Interviewer: The target is a cysteine methyltransferase from Gammaproteobacteria, possibly one domain of it.
Target sequence: MALSLDLKRSIWQVVASIPVGRVATYGQIASMAGQPGRARWVGRLLSELPQATTLPWHRVVNASGQITNPHALIQIQRLALEGIKVNNARLSLKQHQWQP
Starting antibody, heavy and light chains, each numbered sequentially from its first residue: VH: EVQLQESGPSLVKPSQTLSLTCSVTGDSITSNMWSWIRKFPGNKLEYMGYILSGGNIGYHPSLKSRISITRDTSKNQYYLQLNSVTTEDTATYYCASNNGQVWGAGTTVTVSS VL: DIVLTQSPATLSVTPGDSVSLSCRASQSIFIELHWYQQKSHESPRLLIKYEFIQHSGIPSRFSGSGSGTDFTLSINSVETEDFGMYFCQQTATQPRTFGGGTKLEIK

Computed backbone of the complex, before any changes:
Amino acid sequence: MALSLDLKRSIWQVVASIPVGRVATYGQIASMAGQPGRARWVGRLLSELPQATTLPWHRVVNASGQITNPHALIQIQRLALEGIKVNNARLSLKQHQWQP
Amino acid sequence: EVQLQESGPSLVKPSQTLSLTCSVTGDSITSNMWSWIRKFPGNKLEYMGYILSGGNIGYHPSLKSRISITRDTSKNQYYLQLNSVTTEDTATYYCASNNGQVWGAGTTVTVSS
Amino acid sequence: DIVLTQSPATLSVTPGDSVSLSCRASQSIFIELHWYQQKSHESPRLLIKYEFIQHSGIPSRFSGSGSGTDFTLSINSVETEDFGMYFCQQTATQPRTFGGGTKLEIK
Repeated sequence: MALSLDLKRSIWQVVASIPVGRVATYGQIASMAGQPGRARWVGRLLSELPQATTLPWHRVVNASGQITNPHALIQIQRLALEGIKVNNARLSLKQHQWQP
Repeated sequence: EVQLQESGPSLVKPSQTLSLTCSVTGDSITSNMWSWIRKFPGNKLEYMGYILSGGNIGYHPSLKSRISITRDTSKNQYYLQLNSVTTEDTATYYCASNNGQVWGAGTTVTVSS
Repeated sequence: DIVLTQSPATLSVTPGDSVSLSCRASQSIFIELHWYQQKSHESPRLLIKYEFIQHSGIPSRFSGSGSGTDFTLSINSVETEDFGMYFCQQTATQPRTFGGGTKLEIK
């Protein structure tokens, strides 16, 4: 289950590219990193990031726009600072999803 | 395209307050993180602090007692105040966006009697 | 504070040479290392973010690598426009800090 460094770097690069005020789904990140269908691996990799990281993990949500990670309150606060409204741990993908 | 421009005095006397303005065009100041960075004689850079899109502020610990970063969203400007300056505050001051992706041209401030 | 030590302080080269600039962190900073260029009388510009990610509009001759504490900016075939100062910056720990810089100058 160990992710290769090349895969980790591809995922980090996609996450780093998400614009301020936009979000991407775990599946979207996986597909853009050349790993379609591997949303769970993206979730695992993001959970392993250092706490102080400036990589914008907070801009990643599940396929329904729901925030499910254990740091949800921090994530919601950071999204609010970028003008993304979250209601009941869910945001509108229609309004906010990154469309590169 | 996002552009930043510093303005303010080029000469400040010791013990006075240094006040600088960063004017932002091409982006709303509520849409980004904005920072102040200074370059001392001898090419040493210091990250002074920042203001987030929602208004939260962070300061370098060594400056915390005398620095203030604020903004005026109606003017699309953010500001630096540095109190009780000494000659050691002589530097070129830059405003910058989002982890330094865009920088202003810089303004040189000399602190001298 | 995390100290970033850049070496060499000055690097003298002929256009067309390939060079590597070093930045060593006093503790592990993950990939949170960024490279800036500052030419004479200009503001800094971002070259590489997060160790290896080339910033938009930066020529492909600039690249980055690292090991969490030891980071390298590589310039393949230096051009005359590349001479100037290069700074590394870390964003892993507050306060954010810069290295002391490397001057790239013509031989």
Every structure and binding outcome here is computed, not measured, so experiments could tell a different story.

Interviewer: Take heavy S53->T + heavy N98->D + light E51->Q. Is this variant a stronger or a weaker candidate for binding the target?

Designer: In the starting design, the heavy S53 side chain H-bonds to the backbone of target L81, light E51 forms a salt bridge with target R9, and heavy N98 has no steady contact. Weaker, the predictions say, and by a wide margin, so the start remains the incumbent. The model settles on no reliable pose, so there are no new contacts to read. One likely factor is that glutamine is uncharged and cannot keep the salt bridge with R9.

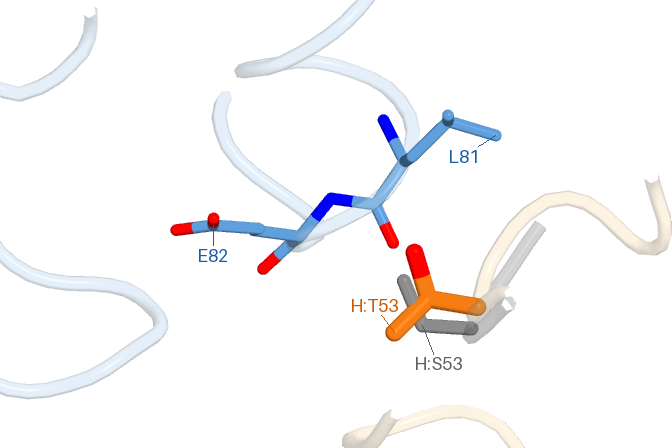
Heavy S53->T laid onto the earlier design's pose, near target L81 and E82, with the old side chain gray, the new one orange and the target blue. Dashes in these pictures mark polar contacts in a single prediction; only those that persist from model to model count as bonds in the text.

Interviewer: Next, heavy S53->G + heavy N56->L. What does that do to the bound state?

Designer: S53 is the residue bonding to the L81 backbone, while heavy N56 only grazes target Q77 and L81. The bound state is predicted to be strongly destabilised, and the incumbent stays. L56 does pack on L81, as does heavy L52, and light E32 picks up an H-bond to the backbone of target L55. But G53 has no steady contact, and light Y50 loses an H-bond to target T54. Glycine has no side chain to replace serine's H-bond, which may be part of the cost.

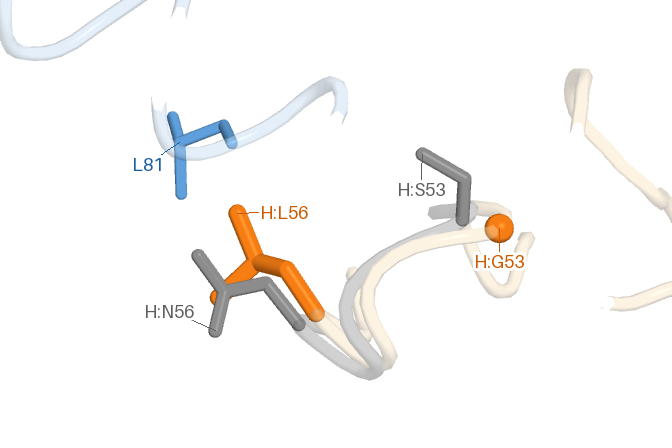
Heavy S53->G and heavy N56->L near target L81, with the old binder laid onto the new pose.

Interviewer: Where does heavy S31->A + light F30->D land relative to the incumbent?

Designer: Heavy S31 just brushes target V20. Light F30 is much busier, packing on target W12, L49, P50 and L55. The variant lands far below the incumbent in the predictions, with no dependable pose. Aspartate is small and charged, probably a poor substitute for an aromatic ring against so nonpolar a patch.

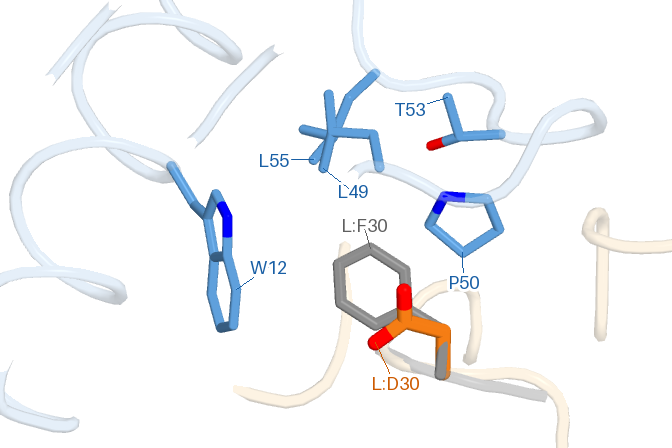
Light F30->D laid onto the earlier design's pose, near target W12, L49, P50, T53 and L55.

Interviewer: Does heavy N56->P + light Y50->Q improve, impair or maintain binding?

Designer: N56 has only that light touch on Q77 and L81. Light Y50 packs on target A16, T54 and L55, and its side chain H-bonds to T54, including the T54 backbone. The mutations likely impair binding, and severely, so the incumbent is unchanged. Again no pose can be trusted. Glutamine is polar but lacks tyrosine's aromatic ring, so lost packing is a plausible cause.

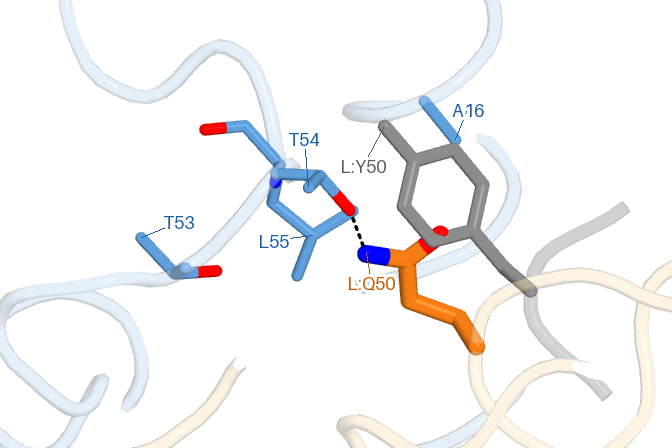
Light Y50->Q near target A16, T53, T54 and L55.

Interviewer: What's the verdict on light E32->H + light F52->D?

Designer: Light E32 H-bonds to target T53 and T54, and to the T54 backbone, and packs on both threonines. Light F52 packs on target R9 and W12. The verdict is unfavourable, with much weaker binding predicted and no confident placement. Aspartate at 52 has no aromatic surface to offer W12, which may contribute, though the two mutations can't be separated.

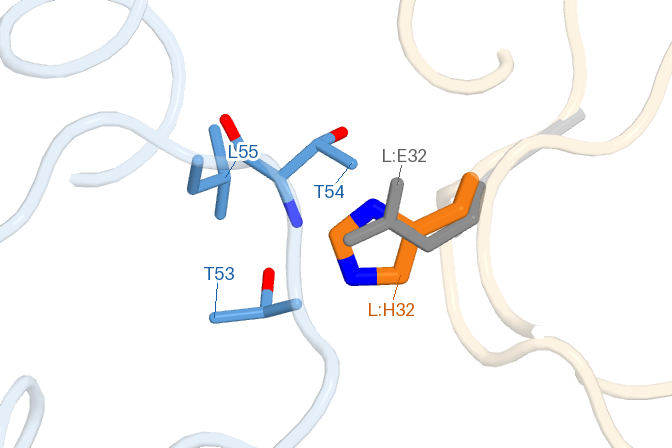
Light E32->H laid onto the earlier design's pose, near target T53, T54 and L55.

Interviewer: Would you keep or drop heavy L52->Y + light T91->S + light A92->F?

Designer: Heavy L52 grazes L81, light T91 H-bonds to T54, and light A92 grazes target A52. Keep it: binding is predicted to improve, and this variant becomes the incumbent. Y52 now packs on L81, and F92 packs on P50, A52 and T53, while S91 merely skims T54. The larger aromatic side chains may outweigh the lost H-bond, but no single mutation can claim the credit.

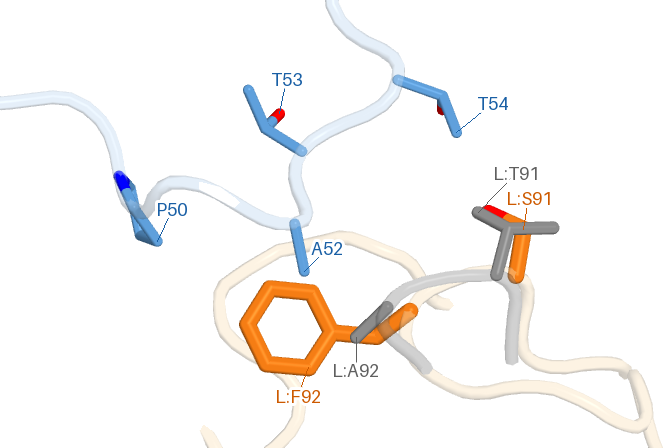
Light A92->F and light T91->S near target P50, A52, T53 and T54.

Interviewer: On that new incumbent, light F52->N + light I53->M. Stronger or weaker?

Designer: F52 still packs on R9 and W12, and light I53 packs on target Q13. Weaker, by a large predicted margin, so the incumbent holds. N52 H-bonds to Q13 and M53 still packs there, but the pose shifts and light E32 loses its packing on T53 and T54. Asparagine's lack of an aromatic ring for W12 is a likely contributor.

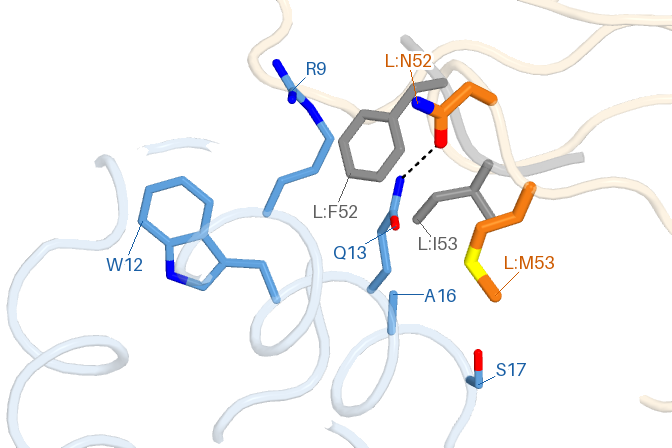
Light F52->N and light I53->M near target R9, W12, Q13, A16 and S17.

Interviewer: How does heavy S31->N + light F30->M + light R96->E affect the bound state?

Designer: S31 brushes V20, F30 packs on the patch around W12 and P50, and light R96 grazes T54. The bound state is predicted to be badly destabilised, and the incumbent stays. The model finds no firm pose. Methionine is nonpolar but not aromatic, so hydrophobicity alone may not be enough at light 30; the other two mutations could matter as well.

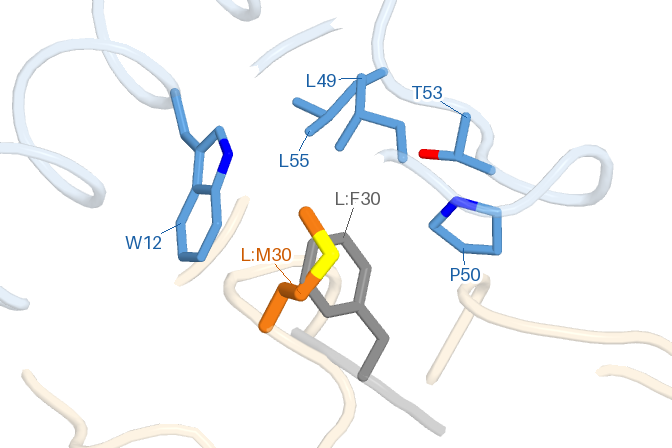
Light F30->M near target W12, L49, P50, T53 and L55.

Interviewer: And heavy N32->D + heavy G54->N, relative to the incumbent?

Designer: Heavy N32 has no steady contact, and heavy G54 only grazes L81. The variant is predicted to land above the incumbent, and takes its place. The N54 side chain H-bonds to the backbone of target A80 and packs on A80 and L81, while its own backbone H-bonds with that of L81. The S53 backbone bonds with L81's too, N98 packs on V20, and heavy N99 packs on target P19. D32 just touches V20. Asparagine brings a polar side chain that glycine lacks, which probably helps, though N32->D isn't tested apart from it.

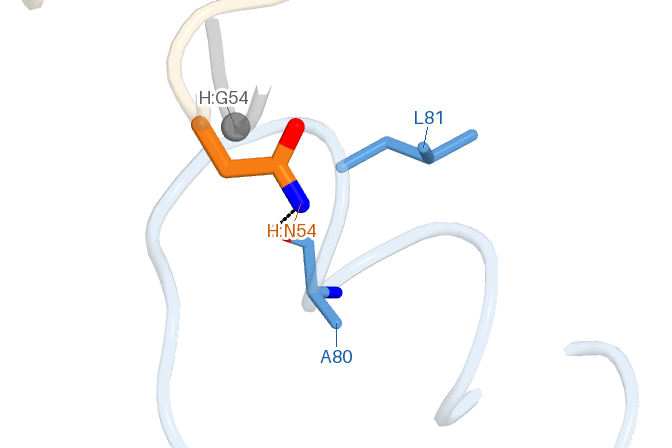
Heavy G54->N near target A80 and L81, with the old binder laid onto the new pose.

Interviewer: Does heavy S31->D + heavy Y52->R improve, impair or maintain binding?

Designer: S31 barely reaches V20, and Y52 packs on L81. The pair likely impairs binding, clearly though not drastically, so the incumbent remains. Neither D31 nor R52 holds a steady contact. S53 loses its backbone H-bond with L81 and its packing on E82, and N54 loses its H-bond to the A80 backbone. Charged arginine is probably a poorer partner for leucine than tyrosine is.

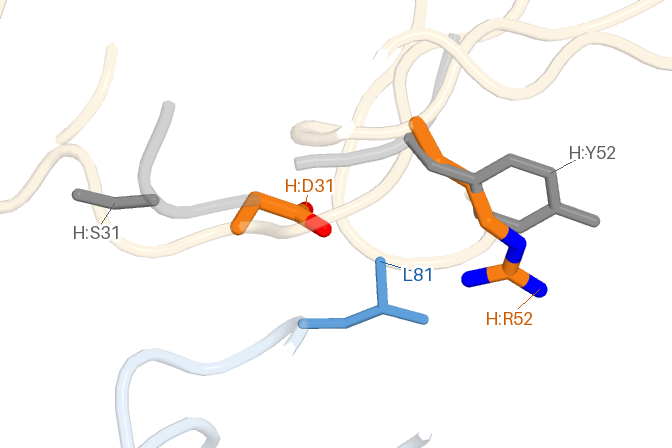
Heavy Y52->R and heavy S31->D near target L81, with the old binder laid onto the new pose.

Interviewer: The verdict on heavy N98->K + light F92->Q?

Designer: N98 packs on V20, and F92 packs on P50, A52 and T53. Neutral: predicted binding is about the same, and the incumbent is retained. K98 has no steady contact, Q92 only skims F92's old partners, and N99 loses its contacts with P19 and V20. Heavy M33 gains packing on V20. The contacts don't explain why so much loss costs so little.

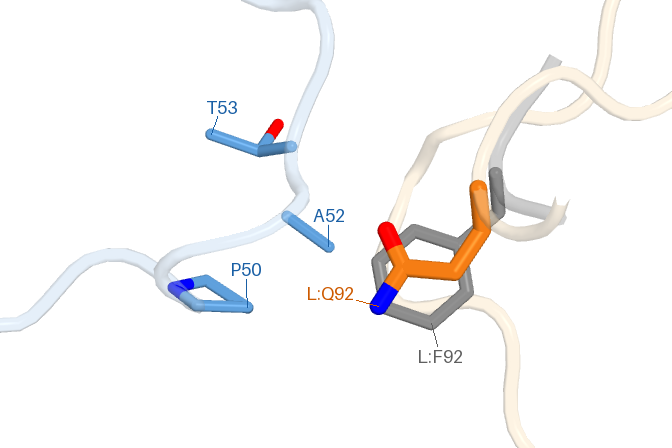
Light F92->Q near target P50, A52 and T53.

Interviewer: Keep or drop heavy N99->Y + light I31->F + light E32->F?

Designer: N99 packs on P19 and V20, and its side chain H-bonds to the V20 backbone. Light I31 packs on W12, and E32 H-bonds to T53 and T54. Drop it: predicted binding suffers heavily, with no trustworthy pose. Phenylalanine at light 32 can't make side-chain H-bonds to the threonines, a probable part of the problem.

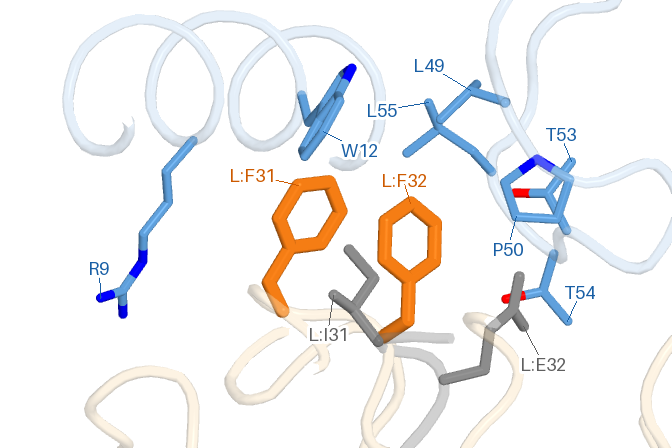
Light E32->F and light I31->F near target R9, W12, L49, P50, T53, T54 and L55.

Interviewer: Is heavy Y52->L + light F52->P a stronger or a weaker candidate?

Designer: Heavy Y52 packs on L81, light F52 on R9 and W12. Weaker, and far weaker, in the predictions; the incumbent survives. No pose is reliable enough to interpret. Both mutations remove an aromatic ring, which may be the common thread.

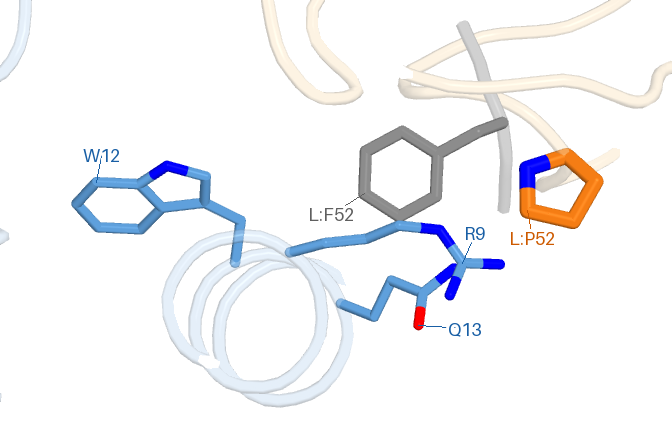
Light F52->P near target R9, W12 and Q13.

Interviewer: How does heavy S53->P + light E32->D change the bound state?

Designer: S53 now H-bonds through its backbone to L81's and packs on E82. E32 has its H-bonds to T53 and T54 and packs on both. The bound state is predicted to be stabilised, making this the incumbent. P53 gives up the backbone bond but packs on V20 and E82. D32 keeps the H-bonds, including the one to the T54 backbone, and packs on T53, while S91 packs on T54. Aspartate preserves the acidic group, and nonpolar proline plausibly suits V20. Their shares can't be separated.

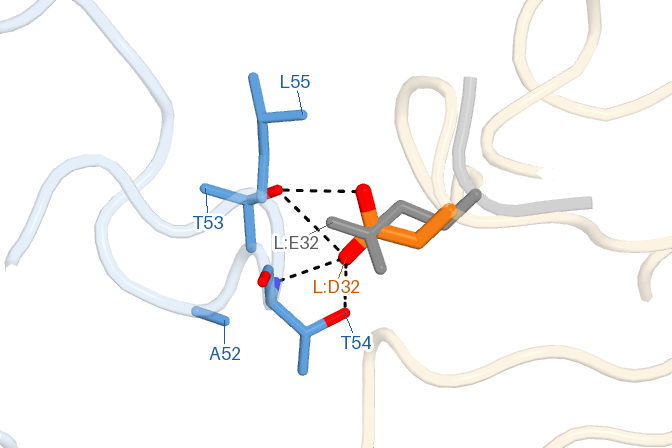
Light E32->D near target A52, T53, T54 and L55.

Interviewer: Where does heavy Y52->L + light F30->L + light F52->W land?

Designer: Y52 packs on L81, F30 on W12, L49, P50 and T53, and F52 on R9 and W12. It lands far below the incumbent in the predictions. L52 still packs on L81, and W52 still packs on R9 and W12. L30, however, packs only on P50 and A52, and F92 loses T53. The lost aromatic contact at light 30 is a reasonable suspect, not an isolated cause.

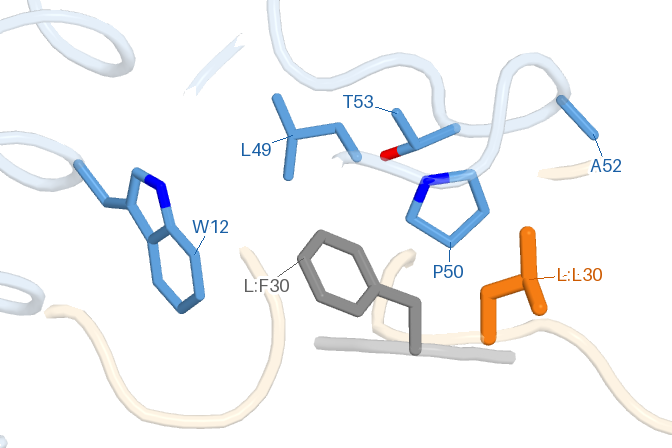
Light F30->L near target W12, L49, P50, A52 and T53.

Interviewer: Which design is the overall best?

Designer: The variant with heavy S53->P + light E32->D, which also carries heavy N32->D, L52->Y and G54->N, and light T91->S and A92->F. It is predicted to bind far better than the start.
Final design: VH: EVQLQESGPSLVKPSQTLSLTCSVTGDSITSDMWSWIRKFPGNKLEYMGYIYPNGNIGYHPSLKSRISITRDTSKNQYYLQLNSVTTEDTATYYCASNNGQVWGAGTTVTVSS VL: DIVLTQSPATLSVTPGDSVSLSCRASQSIFIDLHWYQQKSHESPRLLIKYEFIQHSGIPSRFSGSGSGTDFTLSINSVETEDFGMYFCQQSFTQPRTFGGGTKLEIK

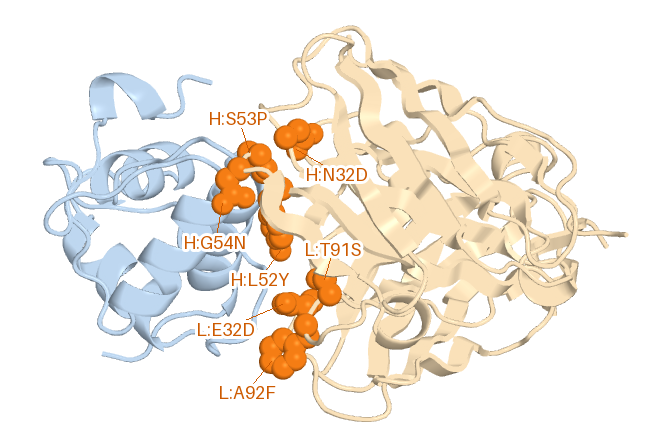
The whole final complex, with the target pale blue, the binder pale orange and the side chains that differ from the start as orange spheres.

Interviewer: So what does this target want from a binder?

Designer: The predictions favor an aromatic anchor at light 30, against W12, L49 and P50: aspartate, methionine and leucine all appear in variants that fall far behind. Light 52 favors phenylalanine on R9 and W12. Even tryptophan, which keeps those contacts, sits in a losing variant, though alongside other mutations. Light Y50 supplies both packing and H-bonds near T54, and light E51 supplies negative charge for R9.

Light 32 wants an acid facing T53 and T54. Glutamate and aspartate both serve, while histidine and phenylalanine appear only in losing variants. On the heavy chain, tyrosine at 52 suits L81 and asparagine at 54 suits A80 and L81. Position 53 is subtler: proline sits in the best design, threonine and glycine in poor ones. Phenylalanine at light 92 adds packing, but its swap to glutamine, made together with heavy N98->K, costs nothing overall, so it looks less critical.

What to avoid, then, is charge or lost aromatic surface against the W12 and P50 patch, and loss of the acid facing the threonines. Most mutations were tested in company, so these are leanings, not proofs.